The site on this thioredoxin domain-containing protein poses a mixed chemical problem: a binder has to cover a tryptophan and several aliphatic side chains while satisfying polar backbone groups in the neighbouring loops. All structures and binding outcomes described here were computed, and none was measured experimentally.

Target sequence: MSRIVELSAPQFARFVAKGSSVVLFSASWCKPCKEMKPVFVDLEAKLHALAVFGKIDIAVSPTIAQMYGIRTVPSLAVFHEGRLLKVFAGSKSVSALKKAIVTELEDAS

Starting nanobody: EVQLVESGGGVVQPGGSLRLSCAASGFTISSYVMYWYRQAAGIERELIAAISSDGSTKYVDSVKGRFTISRDNSENTMYLQMNSLRAEDTGLYYCARMGMYPGASAVRFEGFSWGQGTLVTVSS

The two are predicted to dock like this:
């Protein structure tokens, strides 16, 4: 079962503050975001031992996306200890993202 | 020039109803995702409802079943019907438009265009 957290604006800072986390920025009306849903579920299933996974709708807090320079959806953001490590913009395959995320998390350790 | 003008706010008792309007000019309201936000004193604006270009709607849990977002395309106006009002619903209510530019693998978004707000006060 997926453990992807649907984040509210107050939850966001705490969610990314400790350890490693992966956050999907999306919007409900966004067609490429729909394509990214099964990809993100599969990534969580494969990587849950390495990071916590959450998603946030950009309308929930316009300031959070702006804070991290995120101007497109879907965008997948990788955090470690509250620091943004990398943003992957646009819909992408599971295999490409898995490899890239593992690399970012290994480099941060 | 893009303008959004909210109206219909006022003072109402708990359990009462109000209908807010958002009159739009400078753009066609049905071509955009439109939003209602509210802002209580001392906190950030809170998303409460959205209506997309195809007419589909979304609500936050705190207003679900009590508030209804709708629009009249011939009047270029969006509405928020608020029923069963509570003291916690008190605040300035804003309508907003998000600029969006679809691409093949992503949608680029811009900031919001905001109205000036209409005050809703729920008190006994």
């Amino acid at each position: 079962m997926s453990r992807i957290v649907e984040l509210s604006a107050p939850q966001f800072a705490r969610f990314v503050a400790k350890g490693s986390s992966v956050v999907l920025f999306s919007a409900s009306w966004c067609k490429p975001c729909k394509e990214m849903k099964p990809v993100f579920v599969d990534l969580e299933a494969k990587l849950h031992a390495l990071a916590v996974f959450g998603k946030i709708d950009i309308a929930v807090s316009p300031t959070i996306a702006q804070m991290y320079g995120i101007r497109t959806v879907p965008s997948l953001a990788v955090f470690h200890e509250g620091r943004l490590l990398k943003v992957f913009a646009g819909s992408k395959s599971v295999s490409a993202l898995k490899k890239a995320i593992v690399t970012e998390l290994e480099d941060a350790s | 020039e893009v303008q959004l003008v909210e109206s219909g706010g006022g003072v109402v008792q708990p359990g009462g109803s109000l209908r807010l309007s958002c009159a739009a000019s400078g753009f066609t309201i049905s071509s955009y995702v439109m939003y209602w936000y509210r802002q209580a004193a001392g906190i950030e604006r809170e998303l409460i409802a959205a209506i997309s270009s195809d007419g589909s709607t979304k609500y936050v849990d705190s207003v679900k079943g009590r508030f209804t977002i709708s629009r009249d395309n011939s009047e270029n106006t969006m509405y928020l019907q608020m029923n069963s009002l509570r003291a916690e619903d008190t605040g300035l209510y804003y309508c907003a438009r998000m600029g969006m530019y679809p691409g093949a693998s992503a949608v680029r978004f811009e900031g919001f265009s905001w109205g000036q707000g209409t005050l809703v006060t729920v008190s006994s």

Numbering is sequential along each chain and follows no antibody scheme. At the start, binder Val33, Tyr35, Met98, Met100 and Val107 surrounded target Trp29. In CDR3, Ser105, Val107 and Phe109 made backbone hydrogen bonds with target Ser91, Val73 and Arg71, respectively. Each trial edited the best binder so far, called the parent.

Carrying Val107 to Ala, the complex was predicted to be more stable than the starting one. Alanine gave up packing against target Trp29, Cys30 and Pro32 but kept the backbone bond, while binder Met100 gained target Cys30 and Val73. Removing a branch next to the backbone may have let CDR3 settle better. This design became the parent.

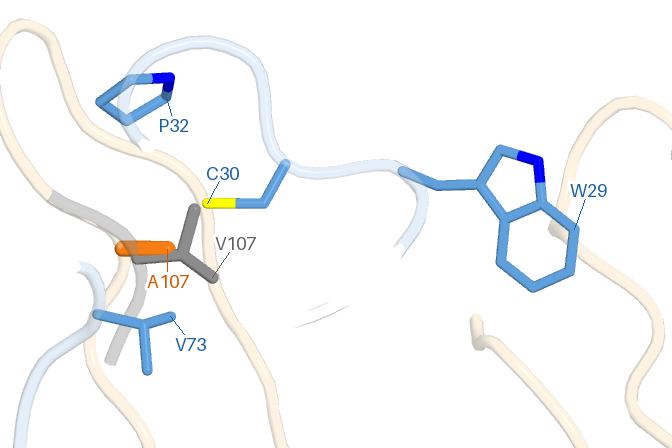
Val107 to Ala, with the old side chain gray, the new one orange, and target Trp29, Cys30, Pro32 and Val73 blue. Each close-up shows one of several predicted models, with close polar atoms joined by dashes; some don't hold up in repeat predictions, and the text doesn't count them.

Relative to the parent, Ala106 to Gly with Ala107 to Val made a poorer predicted binder. Valine returned to target Cys30 and Pro32, and binder Met100 lost its new contacts. That fits a cost of valine, although glycine's flexibility could also have contributed.

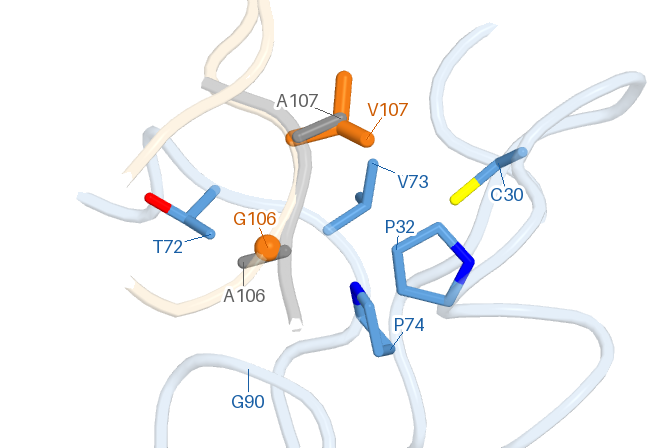
Ala106 to Gly and Ala107 to Val near target Cys30, Pro32 and Val73.

With Phe109 to Leu, predicted affinity fell sharply. Leucine still met target Ile58, but the backbone bond to target Arg71 disappeared, and binder Arg108 came near that arginine's like charge. Hydrophobicity alone apparently could not hold the loop in register.

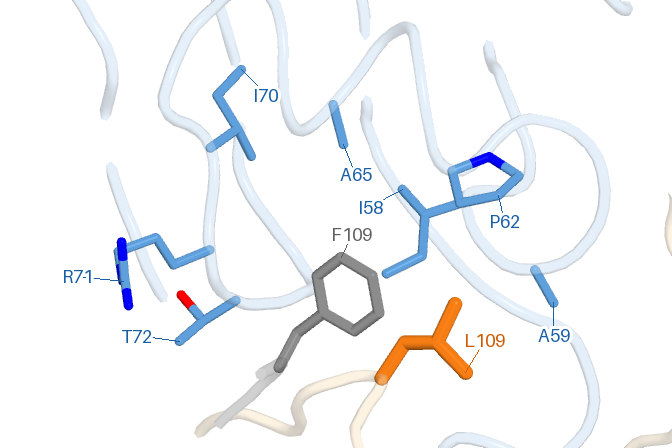
Phe109 to Leu near target Ile58, Ile70 and Arg71.

Carrying Arg108 to Tyr in CDR3, the modelled complex appeared less stable. Tyrosine lay against target Arg71 and Thr72, which arginine had only grazed, but binder Met100 exchanged target Cys30 and Val73 for Ala27. The local gain may have been outweighed by that rearrangement.

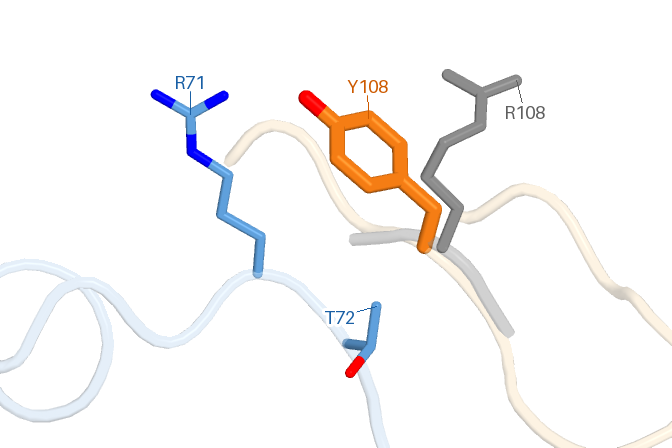
Arg108 to Tyr beside target Arg71 and Thr72.

Met100 to Val, also in CDR3, made a poorer predicted binder. The shorter side chain met target Trp29 instead of Cys30 and Val73, perhaps lacking methionine's reach. The tryptophan also gained binder Tyr35, Met98 and Ala107 as partners, while losing Ala50, Ser52 and Ser56.

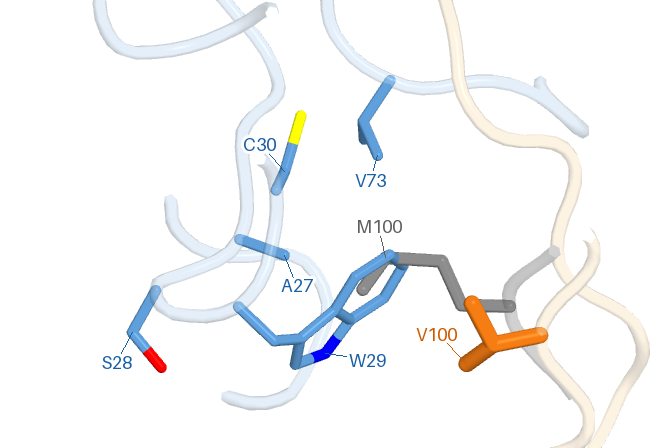
Met100 to Val near target Trp29, Cys30 and Val73.

The next trial combined Tyr35 to Lys in CDR1 with Ser52 to Thr in CDR2, and predicted affinity dropped steeply. The original residues had touched target Ala59 and Trp29, respectively, but the edited binder could not be placed reliably. Burying lysine's charge against a nonpolar patch is a plausible cause, though neither edit was tested alone.

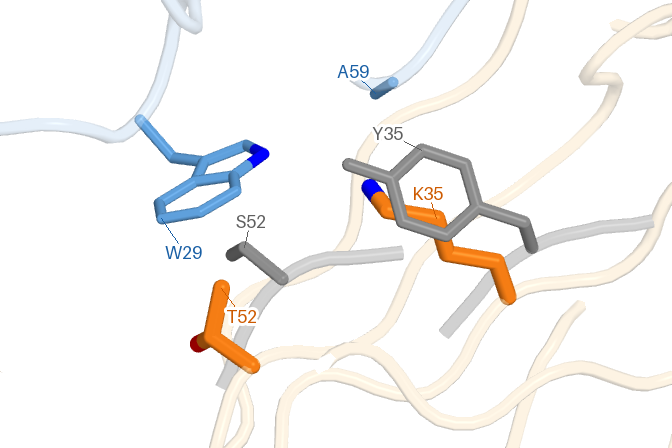
Tyr35 to Lys and Ser52 to Thr with target Trp29 and Ala59.

Carrying Met100 to Phe and Arg108 to Pro, the modelled complex appeared far less stable. Phenylalanine kept target Cys30 and Val73 and added Ala27, while proline only brushed target Thr72. The binder shifted, losing CDR2 packing against target Ser28 and Trp29. Either the ring's bulk or proline's constrained backbone could have moved it.

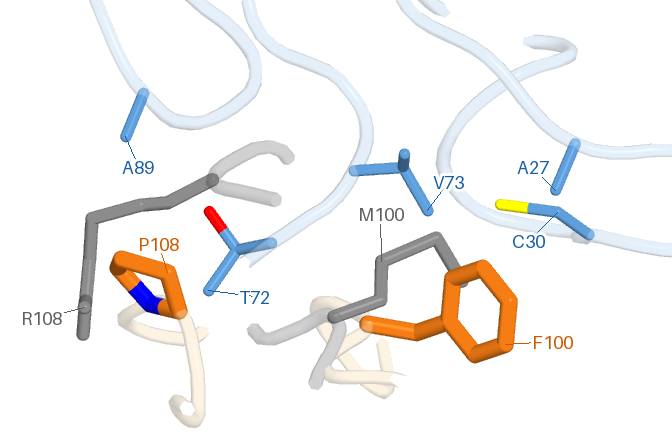
Met100 to Phe and Arg108 to Pro near target Ala27, Cys30 and Thr72, with the old binder laid onto the new pose.

Relative to the parent, Ser52 to Leu with Ala107 to Arg made a much poorer predicted binder. Arginine reached target Pro32 and kept the backbone bond. Leucine stayed on target Trp29, but binder Val33 and Ser56 left it, and binder Lys58 lost its hydrogen bond to target Ser28, suggesting crowding around the tryptophan.

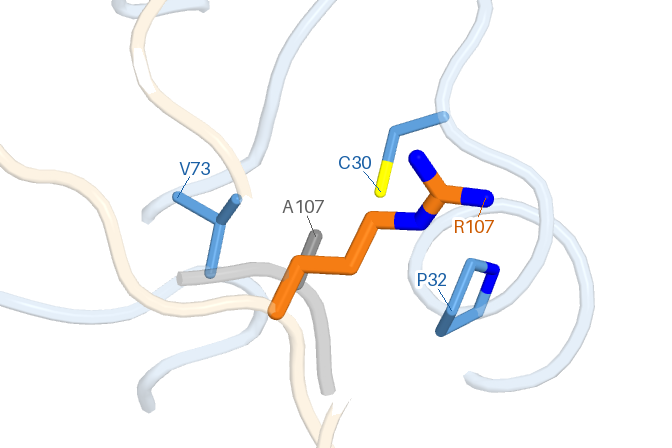
Ala107 to Arg near target Cys30, Pro32 and Val73.

With Lys58 to Ser in CDR2 and Ala104 to Val in CDR3, expected affinity fell. Serine replaced neither lysine's hydrogen bond to target Ser28 nor its packing along Ser28 and Trp29, and valine only skimmed target Pro32 and Glu35. Losing lysine's long arm may have mattered, but the trial did not isolate it.

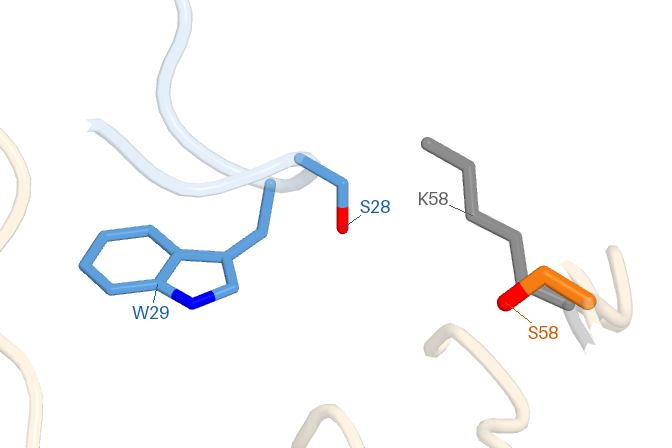
Lys58 to Ser with target Ser28 and Trp29.

Carrying Phe109 to His, the complex was computed to be far less stable. Phenylalanine had rested on target Ile58, whereas the histidine variant had no dependable binding position. The more polar ring probably suited this hydrophobic patch poorly.

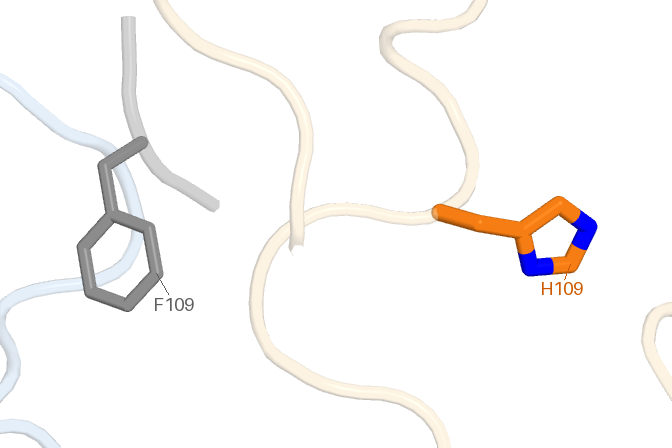
Phe109 to His, with the old binder laid onto the new pose and no target residue close enough to draw.

Ser52 to Phe with Ser105 to Met made a much poorer predicted binder. Methionine preserved the backbone bond to target Ser91. Phenylalanine touched target Trp29, which traded binder Ala50 and Ser56 for CDR3 partners, and the hydrogen bond to target Ser28 was lost. Bulk at 52 was again a possible cause.

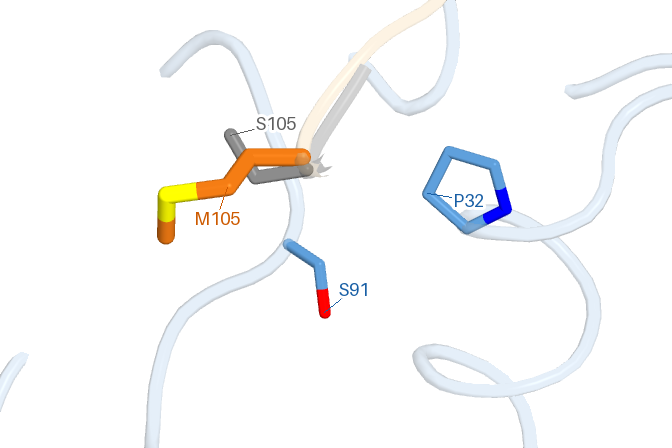
Ser105 to Met near target Pro32 and Ser91.

The edit Met98 to Val in CDR3 lowered predicted affinity. Methionine had spanned target Ala27, Ile58 and Ala59, while valine made no lasting contact and was presumably too short. Extra packing by binder Phe109 did not compensate.

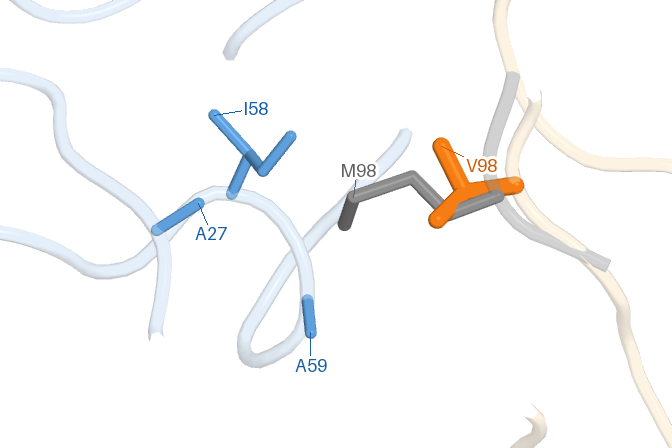
Met98 to Val with target Ala27, Ile58 and Ala59.

Carrying Lys58 to Val and Arg108 to Tyr, the modelled complex appeared far less stable. Tyrosine hydrogen-bonded to target Arg71, while valine kept target Trp29 but lost Ser28. Since the tyrosine alone had cost less, removing lysine probably added to the damage.

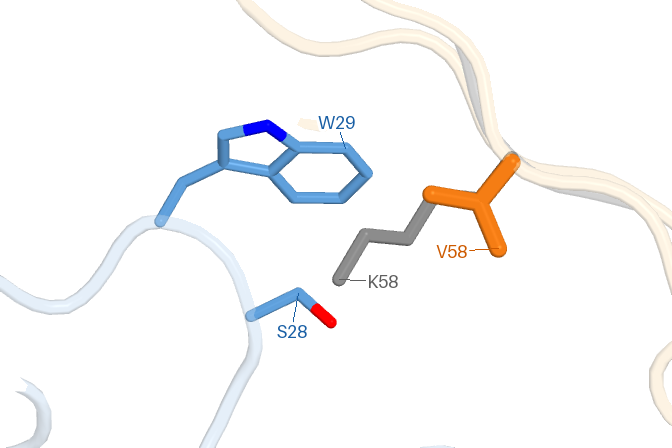
Lys58 to Val with target Ser28 and Trp29.

Relative to the parent, Ala107 to Val with Phe109 to Asn made a much poorer predicted binder. Both positions had made backbone bonds to the target, but no trustworthy complex emerged after the edits. As with histidine, polarity at 109 was suspect, and valine may have compounded it.

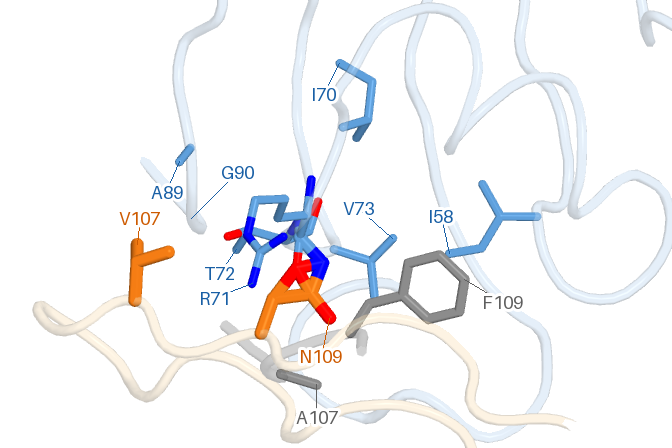
Ala107 to Val and Phe109 to Asn with target Ile58, Arg71 and Val73.

With Ser56 to Asn in CDR2 and Arg108 to Phe, computed affinity fell. Asparagine still touched target Trp29, and phenylalanine only grazed target Arg71 and Thr72. These unchanged contacts explain little, although binder Met100 lost target Cys30 and Val73.

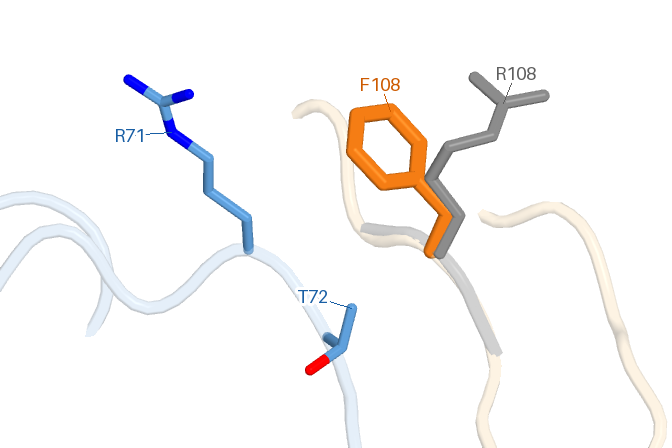
Arg108 to Phe beside target Arg71 and Thr72.

Carrying Pro102 to Ser in CDR3, the modelled complex appeared less stable. Neither residue held a persistent contact with the target, so the effect was probably indirect, perhaps through loss of proline's restraint on the loop.

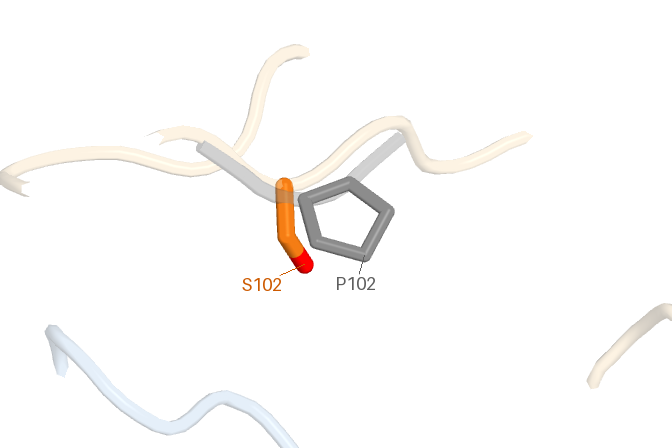
Pro102 to Ser, with no target residue close enough to draw.

Relative to the parent, Ala107 to Tyr with Phe109 to Ile made a better predicted binder. Tyrosine covered target Cys30 and Pro32 and hydrogen-bonded to the backbone of target Lys31. Isoleucine kept target Ile58 and added packing against Arg71, Thr72 and Val73. Both backbone bonds survived. Binder Met100 lost target Cys30 and Val73, so those contacts were evidently dispensable here. The added packing and hydrogen bond plausibly explain the gain, though neither edit can be credited alone. Both were carried into the new parent.

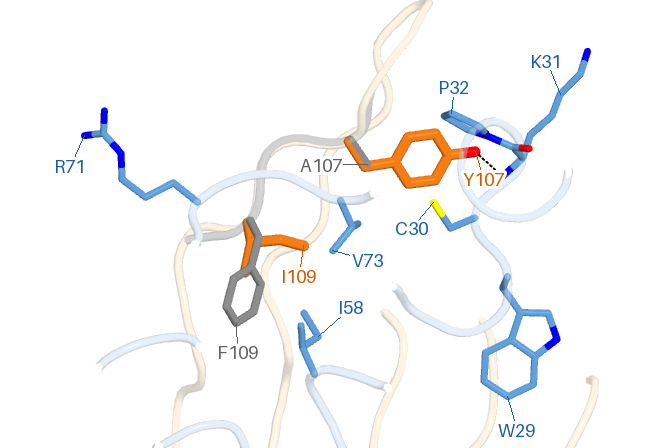
Ala107 to Tyr and Phe109 to Ile near target Cys30, Lys31, Pro32, Ile58 and Val73.

With Val33 to Phe in CDR1 and Ala106 to Ile, predicted affinity fell. Phenylalanine remained on target Trp29, and isoleucine pressed against target Thr72, Ala89 and Gly90, in a region alanine had only brushed. The contacts do not explain the decline.

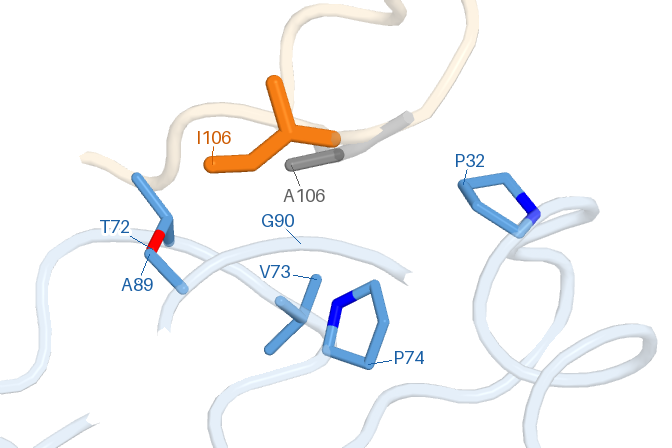
Ala106 to Ile near target Thr72, Ala89 and Gly90.

Carrying Ala106 to Gly and Ile109 to Phe, the modelled complex appeared far less stable. Phenylalanine gained target Ala65 but lost Thr72 and Val73, glycine lost a faint contact with target Gly90, and binder Tyr107 no longer bonded to target Lys31. A looser backbone, a poorer fit at 109, or both may have unsettled the loop.

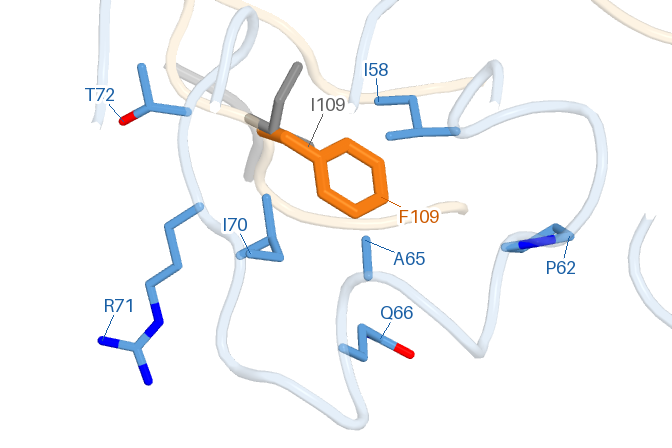
Ile109 to Phe near target Ile58, Ala65, Arg71 and Thr72.

The best design differed from the start by Val107 to Tyr and Phe109 to Ile. It was predicted to bind far better than the starting nanobody, with a confidently modelled interface.

Final sequence: EVQLVESGGGVVQPGGSLRLSCAASGFTISSYVMYWYRQAAGIERELIAAISSDGSTKYVDSVKGRFTISRDNSENTMYLQMNSLRAEDTGLYYCARMGMYPGASAYRIEGFSWGQGTLVTVSS

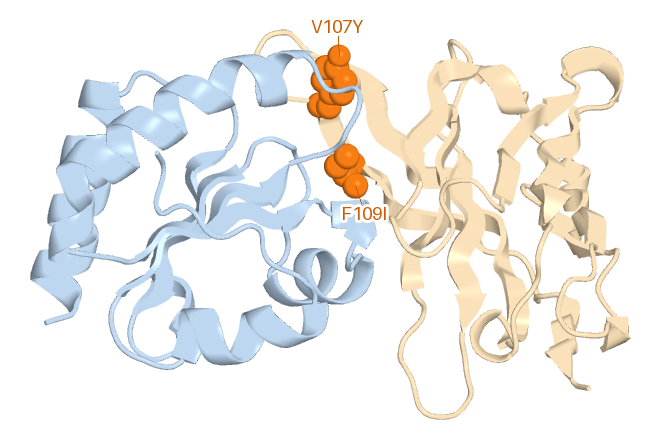
The final complex, with the target pale blue, the binder pale orange, and the side chains that differ from the start as orange spheres.

The predictions favored a CDR3 whose backbone at 105, 107 and 109 paired with target Ser91, Val73 and Arg71. On that frame, the best combination was tyrosine at 107, offering a ring and a hydrogen bond, with hydrophobic isoleucine at 109. They also favored long, flexible methionines at 98 and 100, lysine at 58 reaching target Ser28, and small residues at 33, 52 and 56 around target Trp29, although the evidence for these small residues came from paired edits. Binder Tyr35, Tyr37, Leu47 and Phe112 completed the interface around target Ala59.

The predictions disfavored polar residues or leucine at 109, shortening at 58, 98 or 100, and serine in place of Pro102. Every trial that replaced Tyr35, Ser52, Ala106 or Arg108 also lost ground, even when the new side chain touched more of the target.